Student: The target is L-dopachrome isomerase from Diversispora epigaea: MPVIEVKTNVKVQNHHEFLTELSTLIADLLDRTVAVTWASLEDCKSLYFASNNDPAYIVRVKSVFTIDLEHNKETSKKLSEFFYNKLGAPNDRGIIFFADPGKENCGWNGTTLVALDV

The starting nanobody is: QVQLVESGGGLAKPGGSLRLSCVATGTFDNKLLEGWYRQAPGKDRELVAEIGSRGSTRYADSVKGRFTISRDDAKNAVYLQMSDLKSEDTAVYYCNIEGVRVPGGRVYIEHYWGQGTRVTVSS

A model of the two together, with the target as the first chain:
Amino acid sequence: MPVIEVKTNVKVQNHHEFLTELSTLIADLLDRTVAVTWASLEDCKSLYFASNNDPAYIVRVKSVFTIDLEHNKETSKKLSEFFYNKLGAPNDRGIIFFADPGKENCGWNGTTLVALDV
Amino acid sequence: QVQLVESGGGLAKPGGSLRLSCVATGTFDNKLLEGWYRQAPGKDRELVAEIGSRGSTRYADSVKGRFTISRDDAKNAVYLQMSDLKSEDTAVYYCNIEGVRVPGGRVYIEHYWGQGTRVTVSS
Repeated sequence: MPVIEVKTNVKVQNHHEFLTELSTLIADLLDRTVAVTWASLEDCKSLYFASNNDPAYIVRVKSVFTIDLEHNKETSKKLSEFFYNKLGAPNDRGIIFFADPGKENCGWNGTTLVALDV
Repeated sequence: QVQLVESGGGLAKPGGSLRLSCVATGTFDNKLLEGWYRQAPGKDRELVAEIGSRGSTRYADSVKGRFTISRDDAKNAVYLQMSDLKSEDTAVYYCNIEGVRVPGGRVYIEHYWGQGTRVTVSS
């Protein structure tokens, strides 16, 4: 179950369209399906980078699969292109955190994502 | 109904090779992950390798560089090529498929298991 959380100081006019496109993109990048993908957007009123509030974003990506240096390079490239196109934020005004919490550290449906628990 | 059948286990010497096969019968709406787990006597079942529908892979640290997971979609099969076998690789190996169905917008994640195939590595 991929999770992507976006905070930005840019106002997004159509949240549904943004989240639909983002969900499809991140699912493809992480070798998963939109059916198990979580995406959230916060249009922050206050976000500061390099002592100014020009367009910027803070993004967190969590998945128990396809999180490593080589995949993260490609995911970062594609997400940065998406955020430039959707937010007008240059690539150097966004930061993306990648984490694999481990299946044992993810709770869902009253249990964990460990296959033996389902 | 979905059934998974493993094969290719057996006896090997240290440094030897085996190839495990898992053939699935039945139908899935969508597969999320296909993988191999193993369980040694007196131990919990542990992940060995996983492969995604687009070919991304993950390996346990203990087998990285020695084992290779692969998939043949035409045969509905998943393979584990095991090389440089060690005595600690002795276990029953299980094929697993994680599938998803979304009837009426409700998410169901299902896990299918094979019966297991025994691998014994002894000097």

Tutor: All structures and binding outcomes here are computed predictions, not measurements.

Student: Numbering each chain sequentially, what is the predicted effect of the binder edits Ile51 to Phe and Arg54 to Tyr?

Tutor: Much weaker binding is predicted, with no reliable pose. In CDR2, Ile51 only grazes the target's Phe65, but Arg54 forms a salt bridge with the target's Asp28. Tyrosine lacks that positive charge, though either edit could be responsible. The starting design remains the current lead.

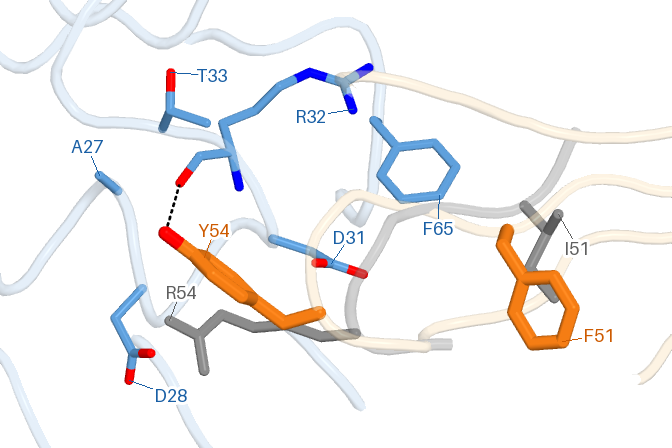
Ile51 to Phe and Arg54 to Tyr near target Asp28, Asp31 and Phe65, with old side chains gray, new ones orange and target residues blue. Dashes in these pictures mark polar contacts in a single prediction; only those that persist from model to model count as bonds in the text.

Student: Would you expect Ser56 to Glu with Val102 to Trp to bind less well than the current lead?

Tutor: Yes, far weaker binding is expected, and the pose is uncertain. Ser56 hydrogen-bonds to the target's Asp31, which glutamate might repel. Val102, in CDR3, merely brushes the target's Ala35, and tryptophan's added bulk could also contribute.

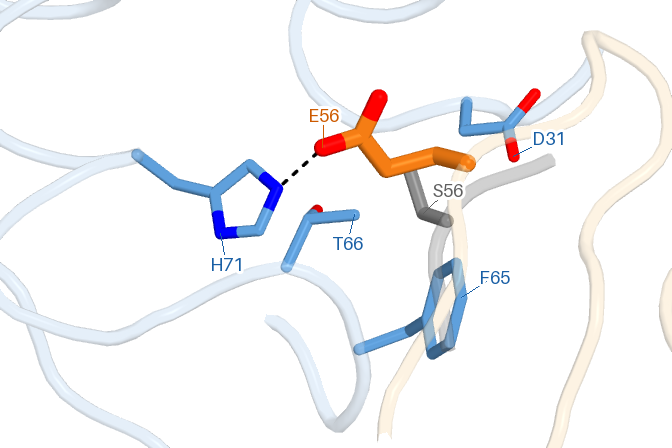
Ser56 to Glu near target Asp31 and Phe65.

Student: Does Ile109 to Met improve predicted affinity?

Tutor: No, predicted affinity is steady. Both hydrophobic side chains rest against the target's Trp108 from CDR3. Methionine also reaches the target's Met1, without evident benefit, so isoleucine stays.

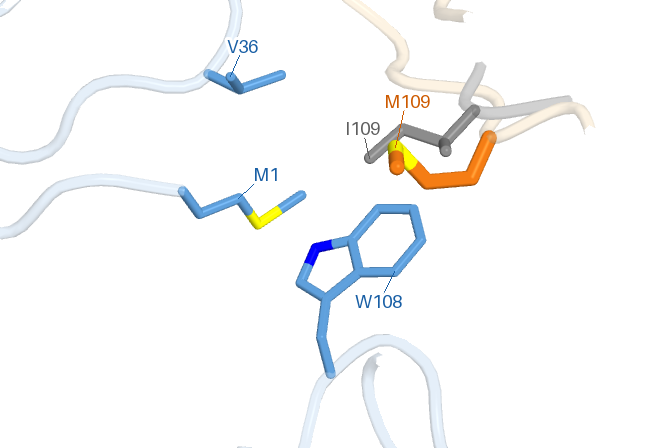
Ile109 to Met near target Met1 and Trp108.

Student: Should Ser56 to Thr and Ile109 to Gly go forward?

Tutor: No, they severely undermine predicted binding and leave no dependable pose. Threonine keeps a hydroxyl but may crowd the space by the target's Asp31 and Phe65, while glycine removes the side chain touching the target's Trp108. Their effects cannot be separated.

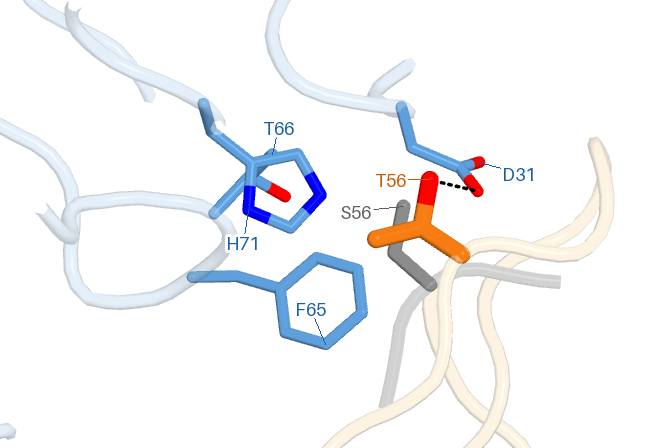
Ser56 to Thr near target Asp31 and Phe65.

Student: Summarise the consequence of Gly55 to Glu with Thr57 to Val.

Tutor: Essentially unaltered binding is predicted, so neither is kept. Gly55's backbone hydrogen bond to the target's Asp31 gives way to a glancing contact, and valine, like threonine, only skims the target's Phe65. That one bond appears dispensable here.

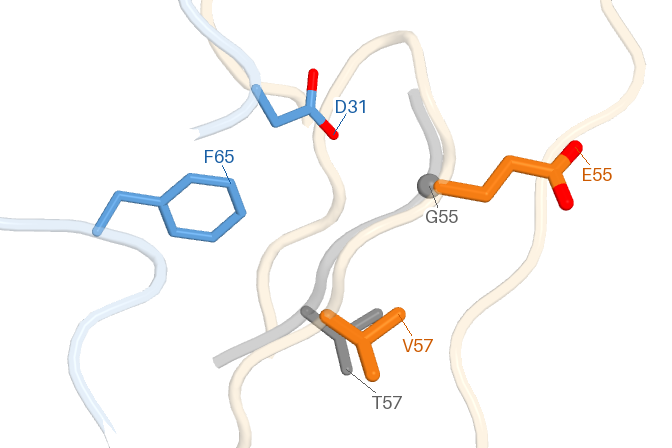
Gly55 to Glu and Thr57 to Val near target Asp31 and Phe65.

Student: Is Gly52 to Asp with Arg58 to Pro expected to weaken binding?

Tutor: Yes, a large loss is expected, with no trustworthy pose. Gly52 lies near the target's Asp31, where another acid may be unwelcome. Arg58 contacts the target's Val64 backbone, Phe65 and Asp100; proline cannot reach as far and could distort the binder's strand.

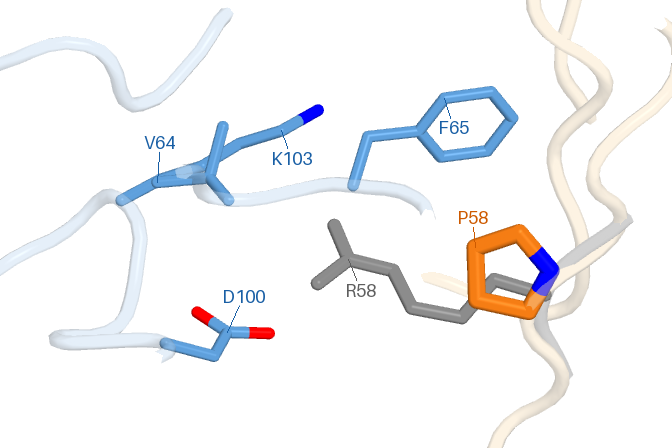
Arg58 to Pro, overlaid on the earlier design's pose, near target Val64, Phe65 and Asp100.

Student: Do Ser53 to Lys and Arg54 to Lys raise predicted affinity?

Tutor: Yes, predicted affinity improves, and this becomes the current lead. Lys53 loses serine's side-chain hydrogen bond to the target's Asp31 but keeps the backbone one. Lys54 preserves the salt bridge to the target's Asp28 and adds a hydrogen bond to its backbone. Extra positive charge plausibly suits this acidic patch, though neither edit earns sole credit.

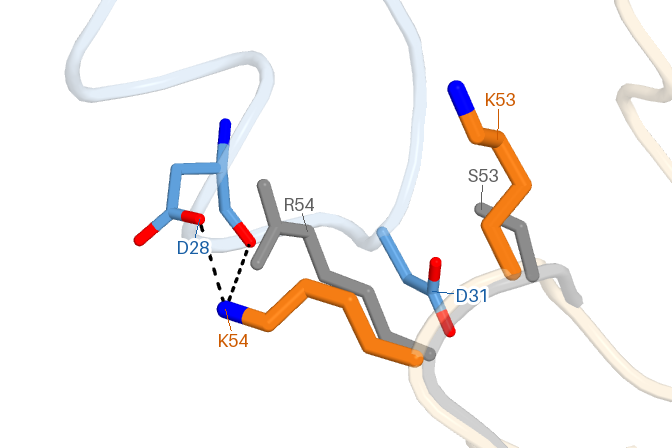
Ser53 to Lys and Arg54 to Lys near target Asp28 and Asp31.

Student: Are Glu34 to Met and Arg58 to Asn worth adopting?

Tutor: Yes, they boost predicted binding and join the current lead. Position 34, in CDR1, has no lasting target contact either way. Asn58 stays against the target's Phe65 but gives up the bonds to its Val64 and Asp100, while the binder's Val100 gains contact with target Val36. The contacts do not clearly explain the gain.

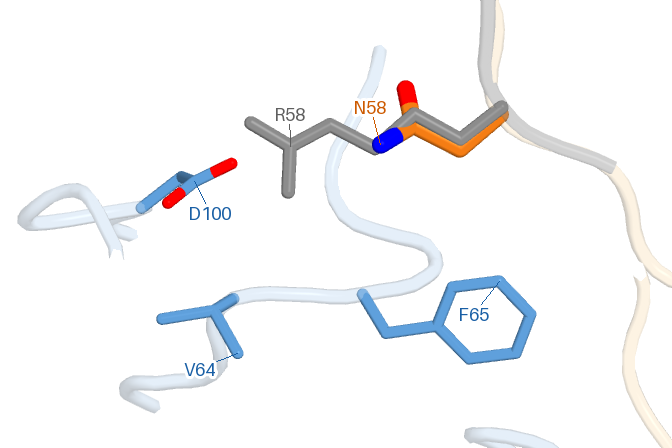
Arg58 to Asn near target Val64, Phe65 and Asp100.

Student: What does Ile51 to Tyr do to binding?

Tutor: Reduced binding is predicted, so isoleucine stays. Both residues only graze the target's Phe65. A large ring may disturb CDR2 from within, which would also fit the earlier variant containing Phe51.

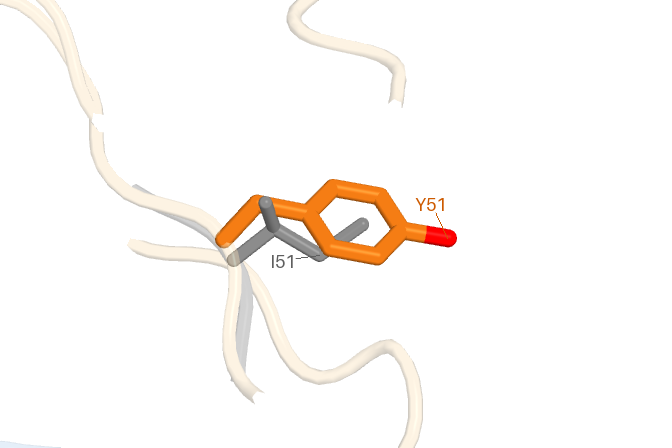
Ile51 to Tyr, with no target residue close enough to draw.

Student: Is weaker binding expected from Lys53 to Arg with Val107 to Tyr?

Tutor: Yes, weaker binding is predicted, and both are dropped. Arg53 keeps the backbone bond to the target's Asp31, but Tyr107 touches target Ala35 instead of Trp108. The binder's Ile109 also replaces its Val100 against target Val36. Rearranged CDR3 packing may be the cost, though arginine could contribute.

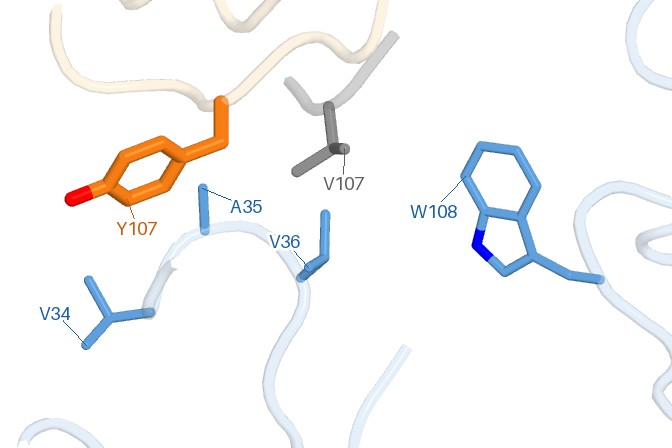
Val107 to Tyr near target Ala35, Val36 and Trp108.

Student: Does Leu33 to Pro help predicted affinity?

Tutor: No, predicted affinity drops sharply. From CDR1, Leu33 nestles against the target's Arg32 and Phe65; proline just brushes Arg32. The binder's Gly55 also loses its bond to target Asp31. Proline is probably too short and too restrictive for the backbone.

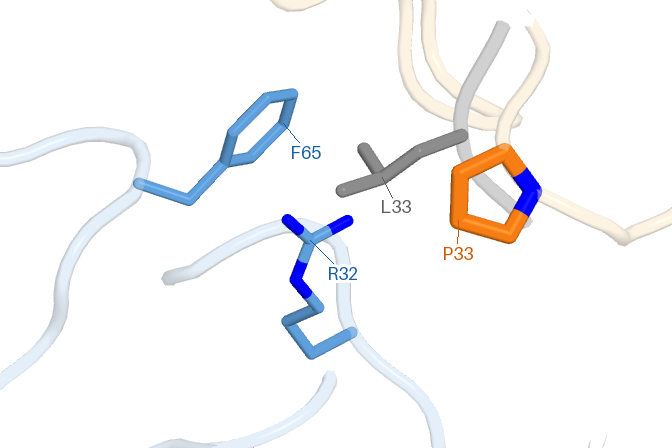
Leu33 to Pro near target Arg32 and Phe65.

Student: Should Leu32 to Gln be carried forward?

Tutor: Yes, it strengthens predicted binding and enters the current lead. Leu32 by now only skims the target's Arg32 and Thr33. Glutamine settles against Thr33, as does the binder's Val100. A flexible polar side chain may suit this polar spot better.

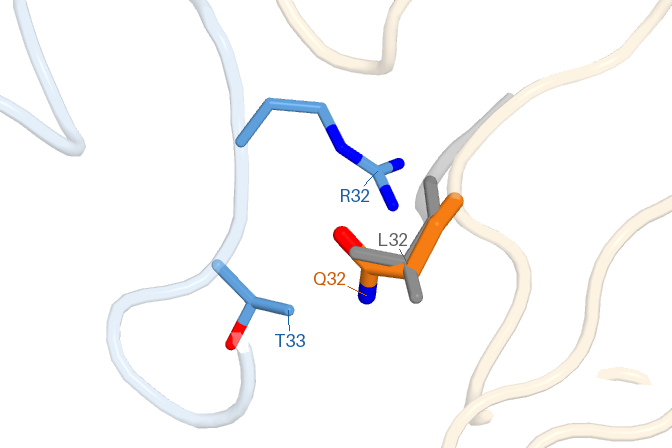
Leu32 to Gln near target Arg32 and Thr33.

Student: Sum up the effect of Glu50 to Tyr.

Tutor: Reduced binding is predicted. Glu50, in CDR2, touches the target's Phe65 and forms a salt bridge with its Lys103. Tyrosine hydrogen-bonds to that lysine and lies against it, but a neutral group apparently cannot replace the charge pairing.

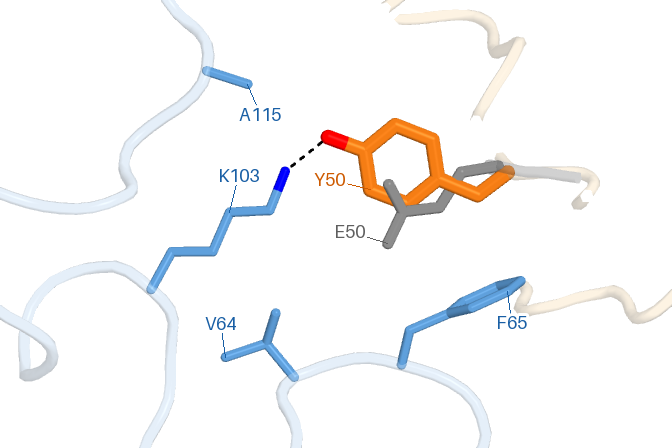
Glu50 to Tyr near target Phe65 and Lys103.

Student: Is Gln32 to Phe with Gly52 to Ser expected to bind less well?

Tutor: Yes, much weaker binding is expected. Phe32 loses contact with the target's Thr33. Ser52 gains contacts with target Asp31 and Phe65, but the binder's Lys53 and Lys54 lose hydrogen bonds to target Asp31 and Asp28, respectively. New contacts elsewhere do not compensate, and either edit may have shifted the loops.

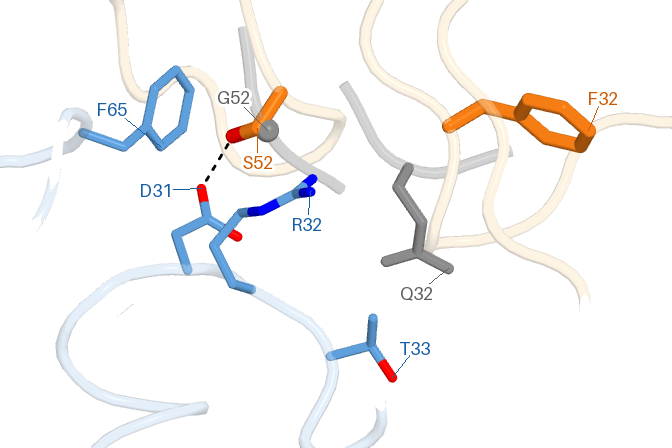
Gln32 to Phe and Gly52 to Ser near target Asp31, Thr33 and Phe65.

Student: Does predicted affinity improve with Glu98 to Tyr and His111 to Phe?

Tutor: No, predicted affinity falls steeply. In CDR3, Glu98's salt bridge to the target's Arg32 becomes a hydrogen bond, while Phe111 touches the target's Ala115 as histidine does. The lost charge is the likelier cause, but it is not isolated.

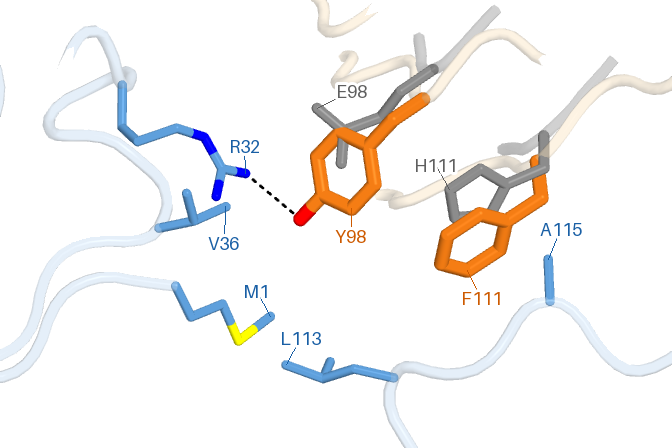
Glu98 to Tyr and His111 to Phe near target Arg32 and Ala115.

Student: Should Glu50 to Phe go in?

Tutor: No, it undermines predicted binding. The salt bridge disappears, and the ring scarcely meets the target's Phe65 or Lys103. Contacts around target Ala115 and Leu116 also reshuffle. Together with the tyrosine result, this suggests the negative charge matters.

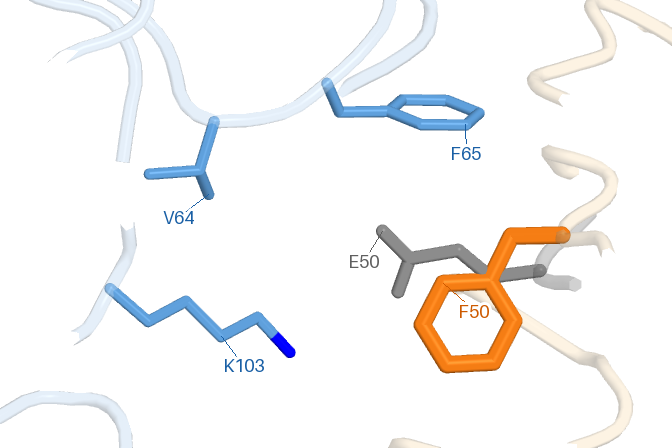
Glu50 to Phe near target Phe65 and Lys103.

Student: What follows from Leu33 to Ile?

Tutor: Comparable binding is predicted, so leucine stays. Isoleucine keeps the contacts with the target's Arg32 and Phe65, and the binder's Trp113 additionally reaches target Val118. Unlike proline, either branched side chain seems to fill this space.

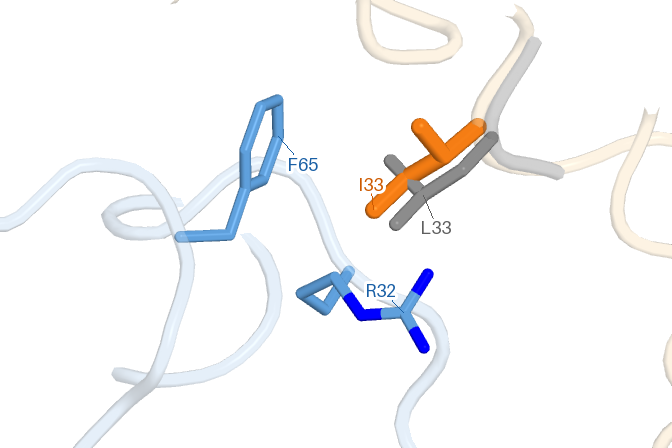
Leu33 to Ile near target Arg32 and Phe65.

Student: Which design is best overall?

Tutor: The one carrying Leu32 to Gln, Glu34 to Met, Ser53 to Lys, Arg54 to Lys and Arg58 to Asn. It has a confidently modelled interface and far better predicted binding than the start: QVQLVESGGGLAKPGGSLRLSCVATGTFDNKQLMGWYRQAPGKDRELVAEIGKKGSTNYADSVKGRFTISRDDAKNAVYLQMSDLKSEDTAVYYCNIEGVRVPGGRVYIEHYWGQGTRVTVSS

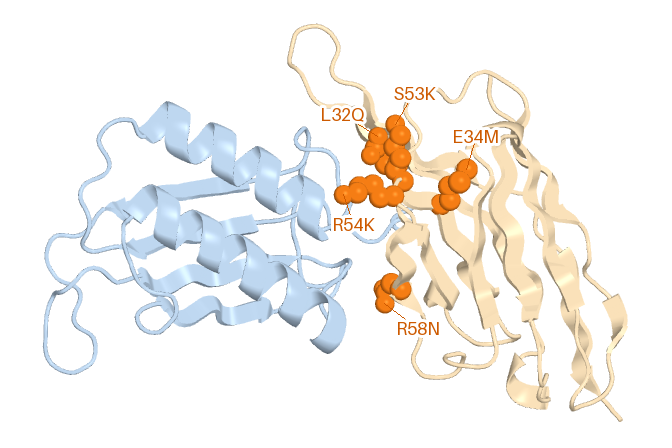
The final complex, with the target pale blue, the binder pale orange and changed side chains as orange spheres.

Student: What does this target want from a binder?

Tutor: The predictions favor complementary charges: the binder's Lys53 and Lys54 by target Asp31 and Asp28, Glu50 opposite target Lys103, and Glu98 opposite target Arg32. They favor small Gly52 and Ser56 beside target Asp31, polar Gln32 at target Thr33, and leucine or isoleucine at binder position 33 against target Phe65, which the binder's Asn58 also touches.

The binder's Val100 and Ile109 cover the hydrophobic patch at target Val36 and Trp108, with methionine tolerated at 109. Its His111 and framework Arg45 and Trp113 meet target Ala115 and Leu116.

The predictions disfavor proline at binder position 33 and aromatic rings at 50 or 51. Rings at 32, 54, 98 or 107, and changes at 52 or 56, also look risky, though that evidence comes only from paired edits.